# Reading a minibinder's interface with an AraC-type domain

The target is a bacterial AraC-type arabinose-binding/dimerisation domain-containing protein, or possibly one domain of it: MVTTYIDTTQCPRRELPGRQGEVAEIVDKNLCGAENVVGMLRWLGEGERFETESLGDRHQLIYFMEGDGVLTLENKKYPVSKGSGIYLGPSETAGIAQAGIAPVMLFHLIVRKEGKNAL

The starting minibinder has 66 residues: GALLFMKNGKLVDKDDKEIALKDLADAFPEDSKIKIKFANGDVIEIYVEKDEDGRKVFVLKVEEEQ

The predicted pose of the binder on its target:
Amino acid sequence: MVTTYIDTTQCPRRELPGRQGEVAEIVDKNLCGAENVVGMLRWLGEGERFETESLGDRHQLIYFMEGDGVLTLENKKYPVSKGSGIYLGPSETAGIAQAGIAPVMLFHLIVRKEGKNAL
Amino acid sequence: GALLFMKNGKLVDKDDKEIALKDLADAFPEDSKIKIKFANGDVIEIYVEKDEDGRKVFVLKVEEEQ
């Protein structure tokens, strides 16, 4: 068991174009030694939203840490807040929009399917 | 996709759709643990463990400030 410790206050934040909020990459292969894992923090303020990418070789997990939002999944809308999560399998997508007053902060994990690089 | 909810400090499927979490557990490196400290005092731990039947379980645990 190898434990990787991450202090998110030392991870640079970047604003994304198109009112997609801000992002900070907090987990990658250089930090955790796992070549198939990427983790991000995302922030969505008023009027901001993003949609996940549709990729056939990835599993995605999103966990809501602060704020209130609306998740669009398979053309249905769900209220989400602290304690909510979503799992997306390969080729699945979702939209997330900030709602109400409190800005959203969420953790977004992407894990690539193993077996793509056979020995 | 599957909706998930925090239960007993762990993120779980509402309808016990362990298959969705199983696929993630199978893809995540099983000998790695990630511990993330946030500015608001929360800590997230992410890892894979085995249940009493030997099945892989993806774990996301959250420790909230105070």
């Amino acid at each position: 068991m190898v434990t990787t410790y991450i202090d998110t206050t030392q991870c640079p934040r970047r604003e994304l174009p198109g009112r997609q909020g801000e992002v900070a990459e907090i987990v990658d292969k250089n930090l955790c030694g796992a070549e198939n894992v990427v983790g991000m923090l995302r922030w969505l303020g008023e009027g901001e939203r993003f949609e996940t990418e549709s990729l056939g070789d990835r599993h995605q997990l999103i966990y809501f840490m602060e704020g209130d939002g609306v998740l669009t999944l398979e053309n249905k809308k769900y209220p989400v807040s602290k304690g909510s999560g979503i799992y997306l399998g390969p080729s699945e997508t979702a939209g997330i929009a900030q709602a109400g007053i409190a800005p959203v902060m969420l953790f977004h994990l992407i894990v690539r399917k193993e077996g793509k690089n056979a020995l | 996709g599957a909706l998930l909810f925090m239960k007993n400090g762990k993120l779980v499927d509402k309808d016990d759709k362990e298959i969705a979490l199983k696929d993630l557990a199978d893809a995540f490196p099983e000998d790695s643990k990630i511990k993330i400290k946030f500015a608001n005092g929360d800590v997230i731990e992410i890892y894979v463990e085995k249940d009493e039947d030997g099945r892989k379980v993806f774990v996301l645990k959250v420790e909230e400030e105070q």

The site offers exposed strand edges with a largely hydrophobic surface between them. Binder strand 1 pairs with the target backbone at G83, G85 and Y87, while strand 3 runs along target V2 to T8. Side chains from the binder's sheet and helix cover target L61, Y63, M65, F107, L109 and V111.

Every structure and binding outcome here is computed, and none is measured. Each round makes replacements in the parent, the best design so far, and only an improved variant is carried forward. Replacements always refer to the binder.

## Round 1: L11N + E30L

There is reason to expect that L11N + E30L weakens binding. Binder L11, on strand 2, rests against target L61 and Y63, and the polar asparagine holds neither. Strand 1 also loses its backbone bond to target Y87. Loop position 30 hardly meets the target in either form, so L11N is the likelier cause.

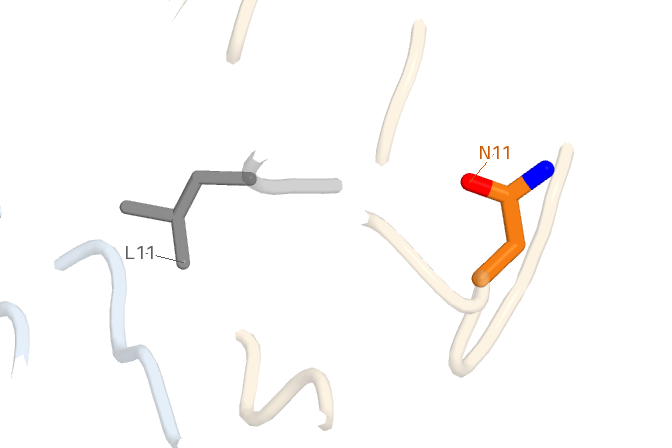
L11N with the old binder laid onto the new pose, the old side chain gray and the new orange; target residues, blue in close-ups, are too distant to draw here. Throughout, dashed lines are the polar contacts of just the one model drawn; the description keeps to bonds found in a majority of the models.

## Round 2: S32E + L60M

Here S32E + L60M is examined, and predicted binding is enhanced. On strand 3, E32 settles against target G33, where serine only grazed nearby residues. On strand 5, the flexible M60 keeps target F107 and also reaches Y63, an aromatic setting that suits methionine. Either replacement could account for the gain, and both pass into the new parent.

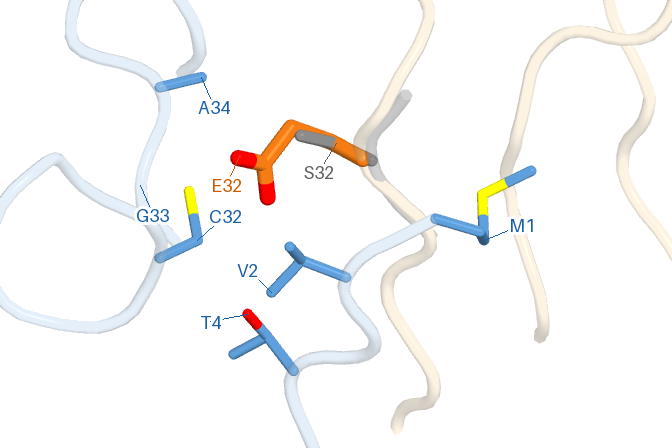
S32E beside target M1, V2, T4 and C32 to A34.

## Round 3: L3K + L21A

Next to the parent, the L3K + L21A variant is predicted to bind worse. Binder L3 on strand 1 lies against target Y78, and loop residue L21 against target Y87. Both contacts vanish, along with the backbone bond from binder M6 to target G83. A charged lysine and a short alanine are probably poor partners for these rings.

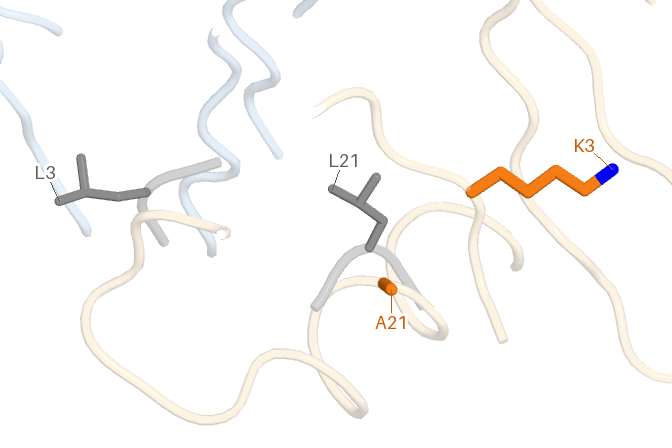
L3K + L21A with the old binder laid onto the new pose and no target residue near enough to draw.

## Round 4: F28T + I46D

F28T + I46D is expected to make binding weaker. In the loop after the helix, threonine gives up the contact of F28 with target V37, which binder P29 also loses. On strand 4, aspartate leaves target L109 and merely brushes F107. Lost hydrophobic cover and a charge beside nonpolar side chains could both contribute.

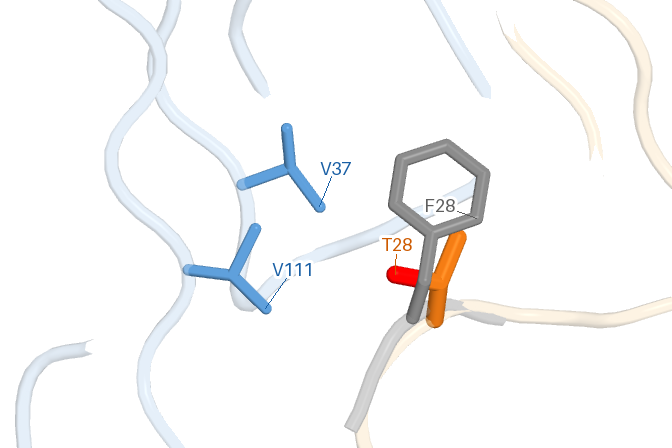
F28T with target V37 and V111.

## Round 5: D23G + F38M

With D23G + F38M, modelled binding is essentially unaffected, so the parent stays. Helix position 23 only skims the target before and after. On strand 3, M38 keeps target I26, L41 and M65 while trading T8 for F107, which suggests that this pocket needs no aromatic ring.

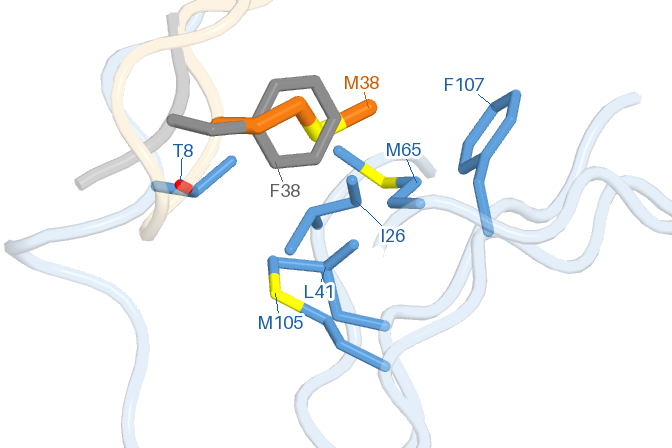
F38M among target T8, I26, L41, M65, M105 and F107.

## Round 6: L3S + L24W

The L3S + L24W variant is predicted to bind far worse than the parent. Serine loses target Y78. On the helix, tryptophan adds target H59, Q60 and L109 to the leucine's contacts, yet strand 1 loses its backbone bonds to target G83, G85 and Y87. The bulky ring may displace the strand, or the missing leucine may release it; either way, extra contacts do not guarantee a better design.

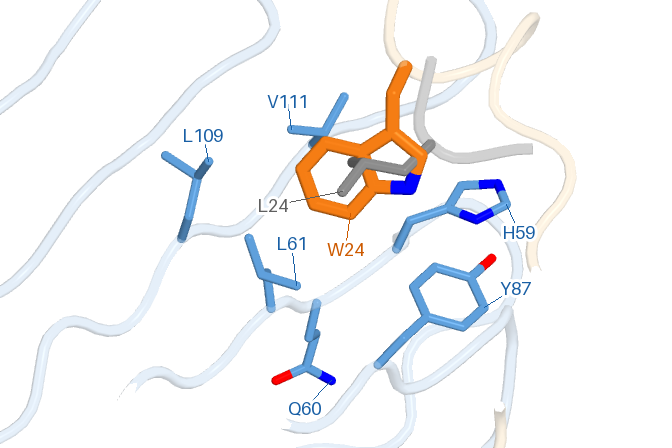
L24W with target H59, Q60, L61, Y87, L109 and V111.

## Round 7: L4E + K35Q

There is reason to expect weaker binding from L4E + K35Q. Binder L4 bonds to the backbone of target G85 and leans on Y87, whereas glutamate makes only glancing contact. Q35 preserves strand 3's pairing with target T4 and I6 and its contact with Y5. Suspicion therefore falls on the charge placed in strand 1.

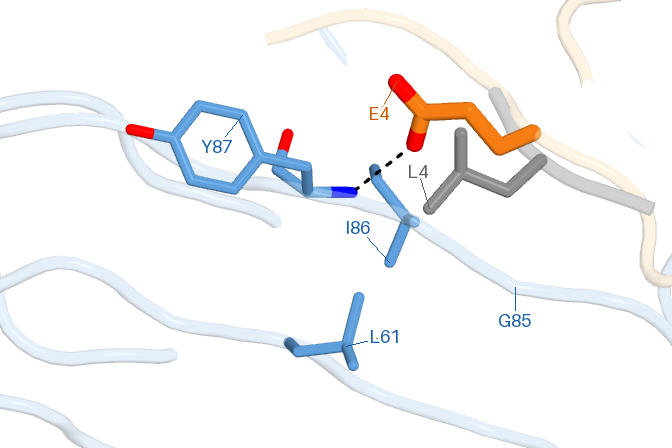
L4E near target L61, G85, I86 and Y87.

## Round 8: D31I + K35S

Here D31I + K35S leaves computed binding about the same, and neither is kept. Loop position 31 loses its backbone bond to target V2, while S35 retains the lysine's contacts with target T4, Y5 and I6. Strand pairing uses main-chain atoms, which may explain the tolerance at position 35.

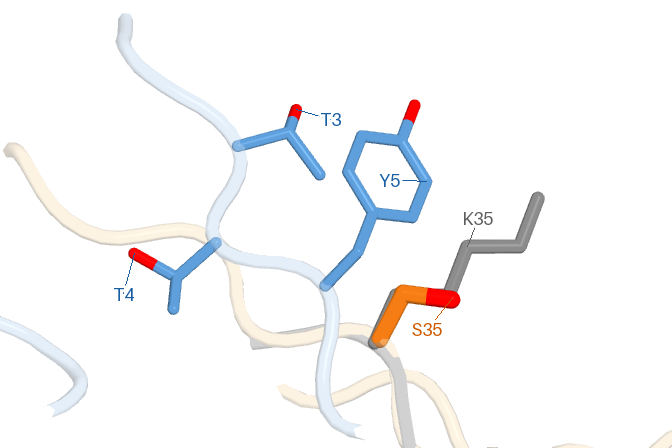
K35S alongside target T3, T4 and Y5.

## Round 9: A2L + F38L

Next to the parent, the A2L + F38L variant is predicted to bind better. On strand 1, L2 keeps the backbone bond to target Y87 and adds packing against that residue. L38 holds target L41 and M65 but lets go of T8 and I26. The added packing is a plausible source of the gain, although the pair cannot be separated. This variant becomes the parent.

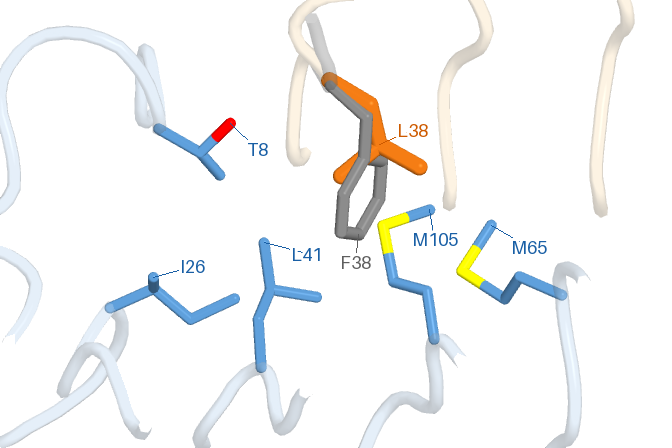
F38L among target T8, I26, L41, M65 and M105.

## Round 10: F28Y + F58V

F28Y + F58V is expected to weaken binding. Y28 still meets target V37. On strand 5, however, F58 spans target L61 and L109, and valine holds neither. The simplest reading is that the shorter side chain leaves a gap over this hydrophobic patch.

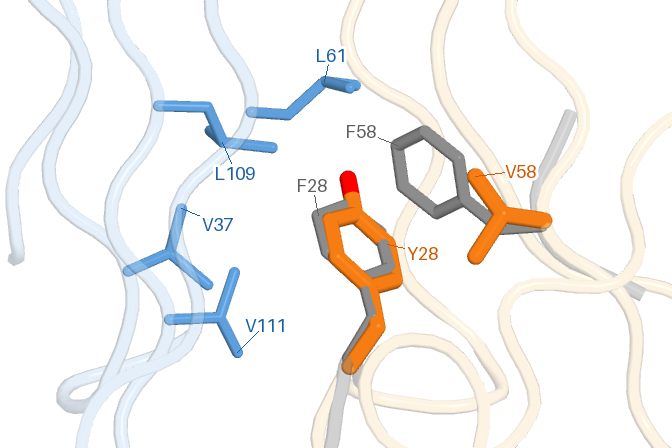
F28Y + F58V with target V37, L61, L109 and V111.

## Round 11: L21F + A39V

With L21F + A39V, predicted binding is greatly diminished. F21 retains the contact with target Y87. Loop residue V39 gains contact with target T9 and a backbone hydrogen bond to T8, both of which alanine only brushed. These contacts do not explain the large loss.

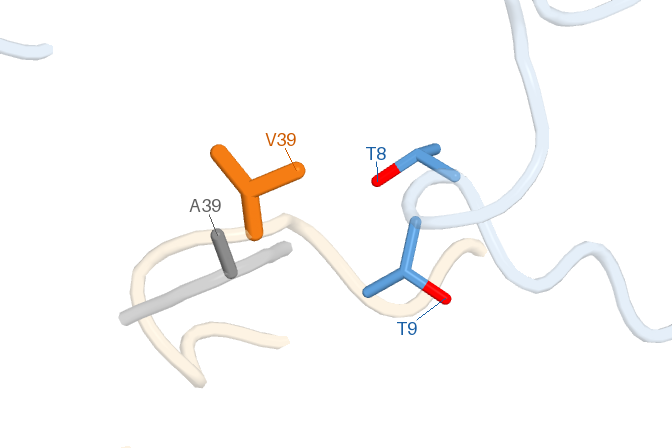
A39V beside target T8 and T9.

## Round 12: L24I + P29D

The L24I + P29D variant is modelled to bind about as well as the parent, which stays. I24 keeps target Y87 and V111 and adds H59, as befits a side chain of similar size. Loop residue D29 loses the proline's contacts with target A34 and V37. These may be dispensable, or offset as binder L11 regains target L61 and Y63.

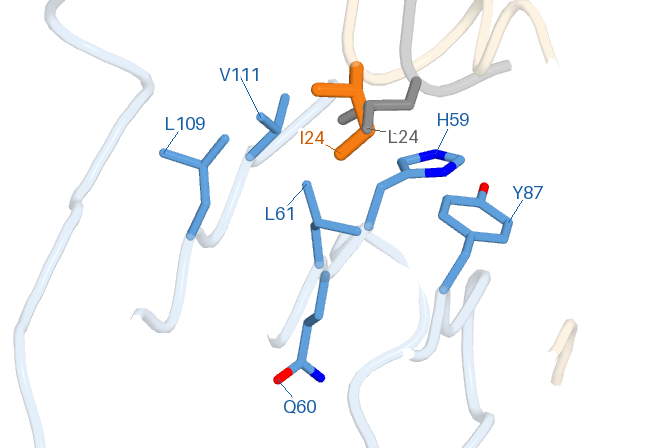
L24I with target H59, Q60, L61, Y87, L109 and V111.

## Round 13: L4E + I44A

There is reason to expect that L4E + I44A makes binding much weaker. With glutamate at position 4, strand 1 comes unpaired from target G83, G85 and Y87. On strand 4, alanine largely gives up the hold of I44 on target M65 and F107. The loss exceeds that of round 7, perhaps because separate regions suffer together, though the parent also differs.

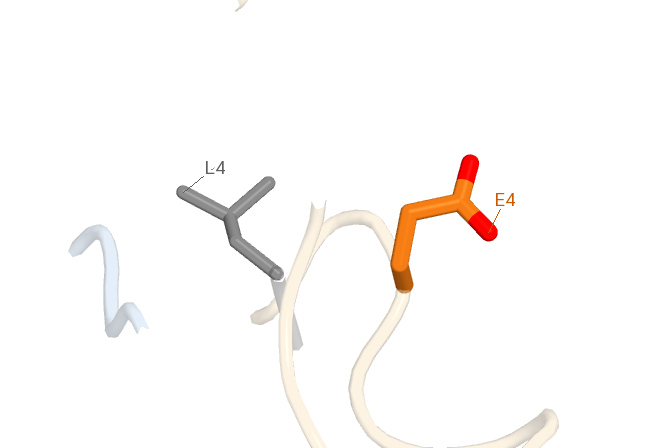
L4E with the old binder laid onto the new pose and no target residue within drawing range.

## Round 14: L21N + V62A

Here L21N + V62A is examined, and modelled binding is diminished. N21 exchanges nonpolar contact with target Y87 for a hydrogen bond, while the smaller A62 on strand 5 still meets target Y63. A new hydrogen bond must compete with water, so it may not repay the hydrophobic surface removed.

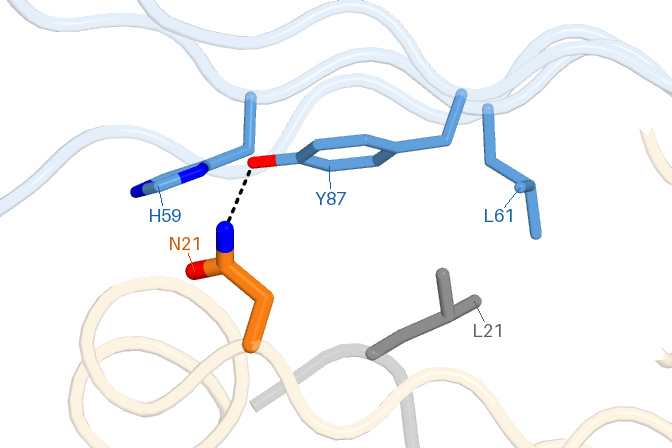
L21N near target H59, L61 and Y87.

## Round 15: L24A + E32D

Next to the parent, L24A + E32D is predicted to bind far worse. A24 keeps target V111 but no longer reaches Y87. The shorter D32 leaves target G33 and bonds to the backbone of V2, while binder D31 loses its own bond there. Both shortenings may matter, and preserving charge clearly need not preserve contacts.

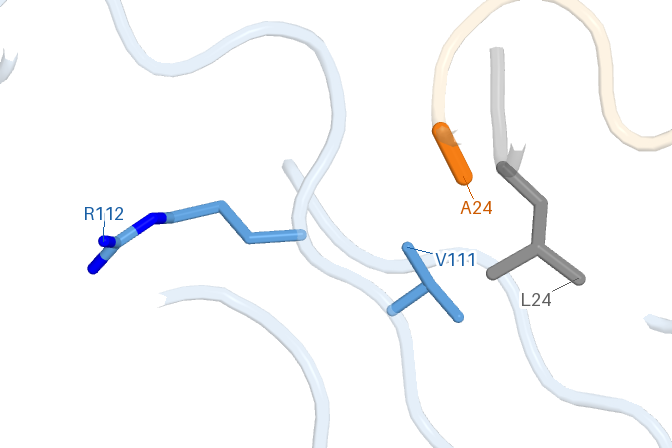
L24A with target V111 and R112, the old binder laid onto the new pose.

## Round 16: L2W + P29H

L2W + P29H is expected to make binding weaker. W2 retains both the backbone bond and the packing at target Y87, while H29 loses target A34 and V37. The same loop contacts disappear without net cost in round 12, so the tryptophan's bulk is a suspect, but the contacts do not settle it.

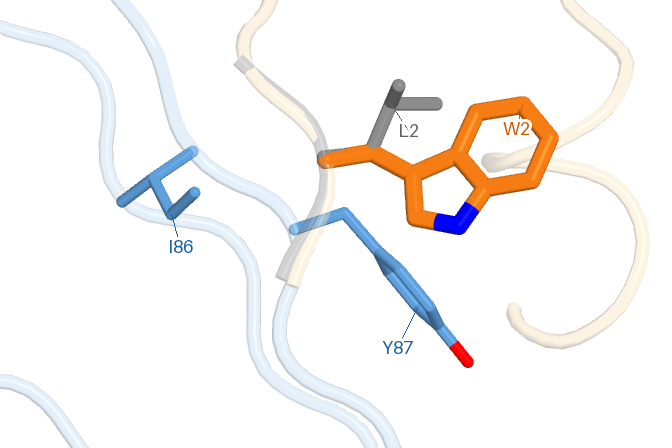
L2W beside target I86 and Y87.

## Round 17: L4M + I46M

With L4M + I46M, computed binding is diminished. M4 keeps target G85 and adds L61, I86 and Y87, and M46 adds target F107 to L109. Meanwhile binder L24 loses target Y87, and binder F58 loses target L61. The longer methionines may be taking surface from neighbours that used it better.

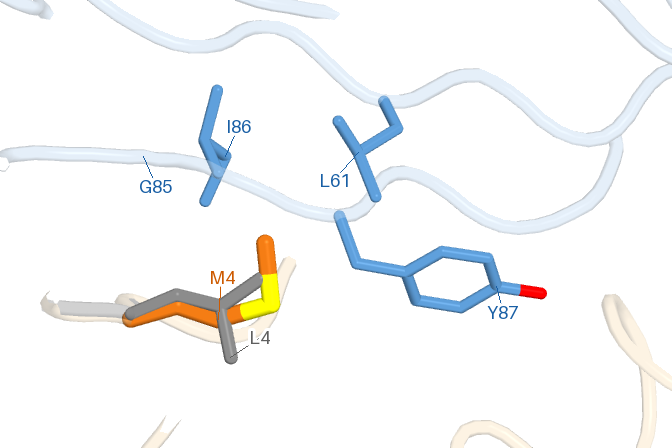
L4M with target L61, G85, I86 and Y87.

## Round 18: M6F + E32S

The M6F + E32S variant is predicted to bind far worse than the parent. On strand 1, F6 keeps the methionine's contacts with target Y63 and G83. Returning to S32 loses target G33, and nearby binder A27, P29 and I34 lose target N36, V37 and V27, respectively. Together with rounds 2 and 15, this suggests that glutamate helps seat the segment, although crowding by F6 remains possible.

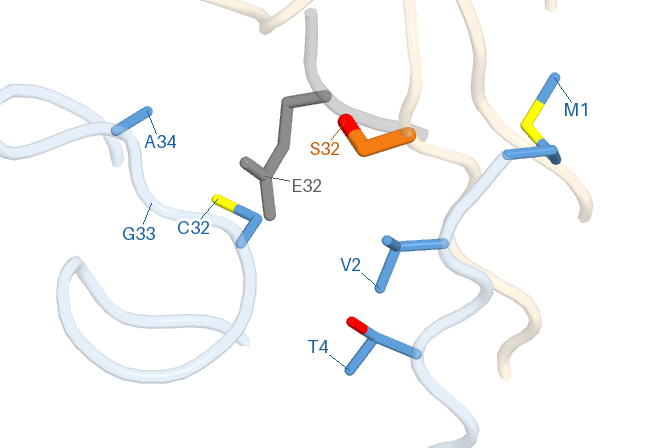
E32S beside target M1, V2, T4 and C32 to A34.

## Round 19: G1N + F5H

There is reason to expect that G1N + F5H weakens binding. The binder's first residue keeps its backbone hydrogen bond to target E92, and position 5 on strand 1 only grazes the region around target G83 in either form. The contacts offer no clear explanation.

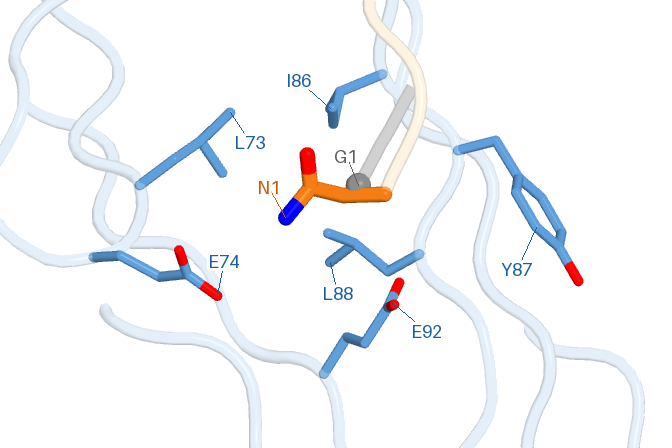
G1N with target L73, E74, I86 to L88 and E92.

## The final design

The best design is the parent from round 9, carrying A2L + S32E + F38L + L60M. It is predicted to bind far better than the start, and its interface is modelled with confidence.

Its sequence is: GLLLFMKNGKLVDKDDKEIALKDLADAFPEDEKIKIKLANGDVIEIYVEKDEDGRKVFVMKVEEEQ

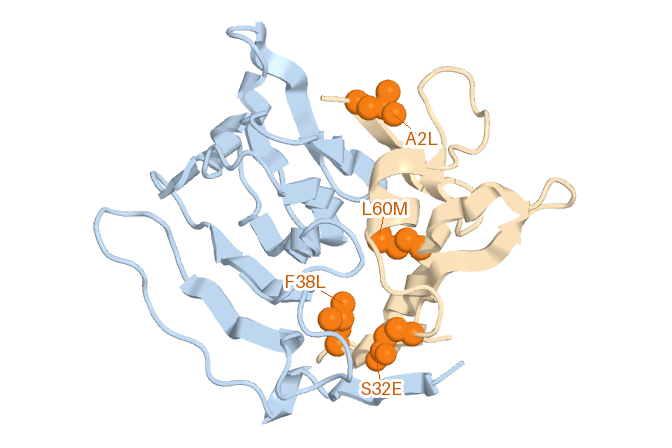
The final complex, with the target pale blue, the binder pale orange and side chains that differ from the start as orange spheres.

## What this target wants

The predictions favor a binder that pairs with both strand edges: binder positions 2, 4 and 6 with target Y87, G85 and G83, and binder positions 33, 35 and 37 with target V2 to T8. Every variant that loses a strand 1 backbone bond fares worse.

Side-chain preferences are inferences, since replacements come in pairs. Around target Y78, G85 and Y87, the predictions favor medium aliphatic residues: leucine at binder positions 2, 3, 4 and 21, and leucine or isoleucine at 24. Over the central hydrophobic surface they favor keeping binder M6, L11, I44, I46, F58, M60 and V62. Binder F28 suits target V37, and binder E32 suits target G33. Position 38 accepts several hydrophobic side chains against target L41 and M65, with leucine in the best design, while binder positions 23, 31 and 35 look tolerant.

The predictions argue against polar or charged residues at binder positions 3, 4, 11, 21 and 46, against shrinking 24, 44 or 58, and against aromatic bulk at 2, 6, 21 or 24. They favor side chains that fill the available space while leaving their neighbours and the strand pairing in place.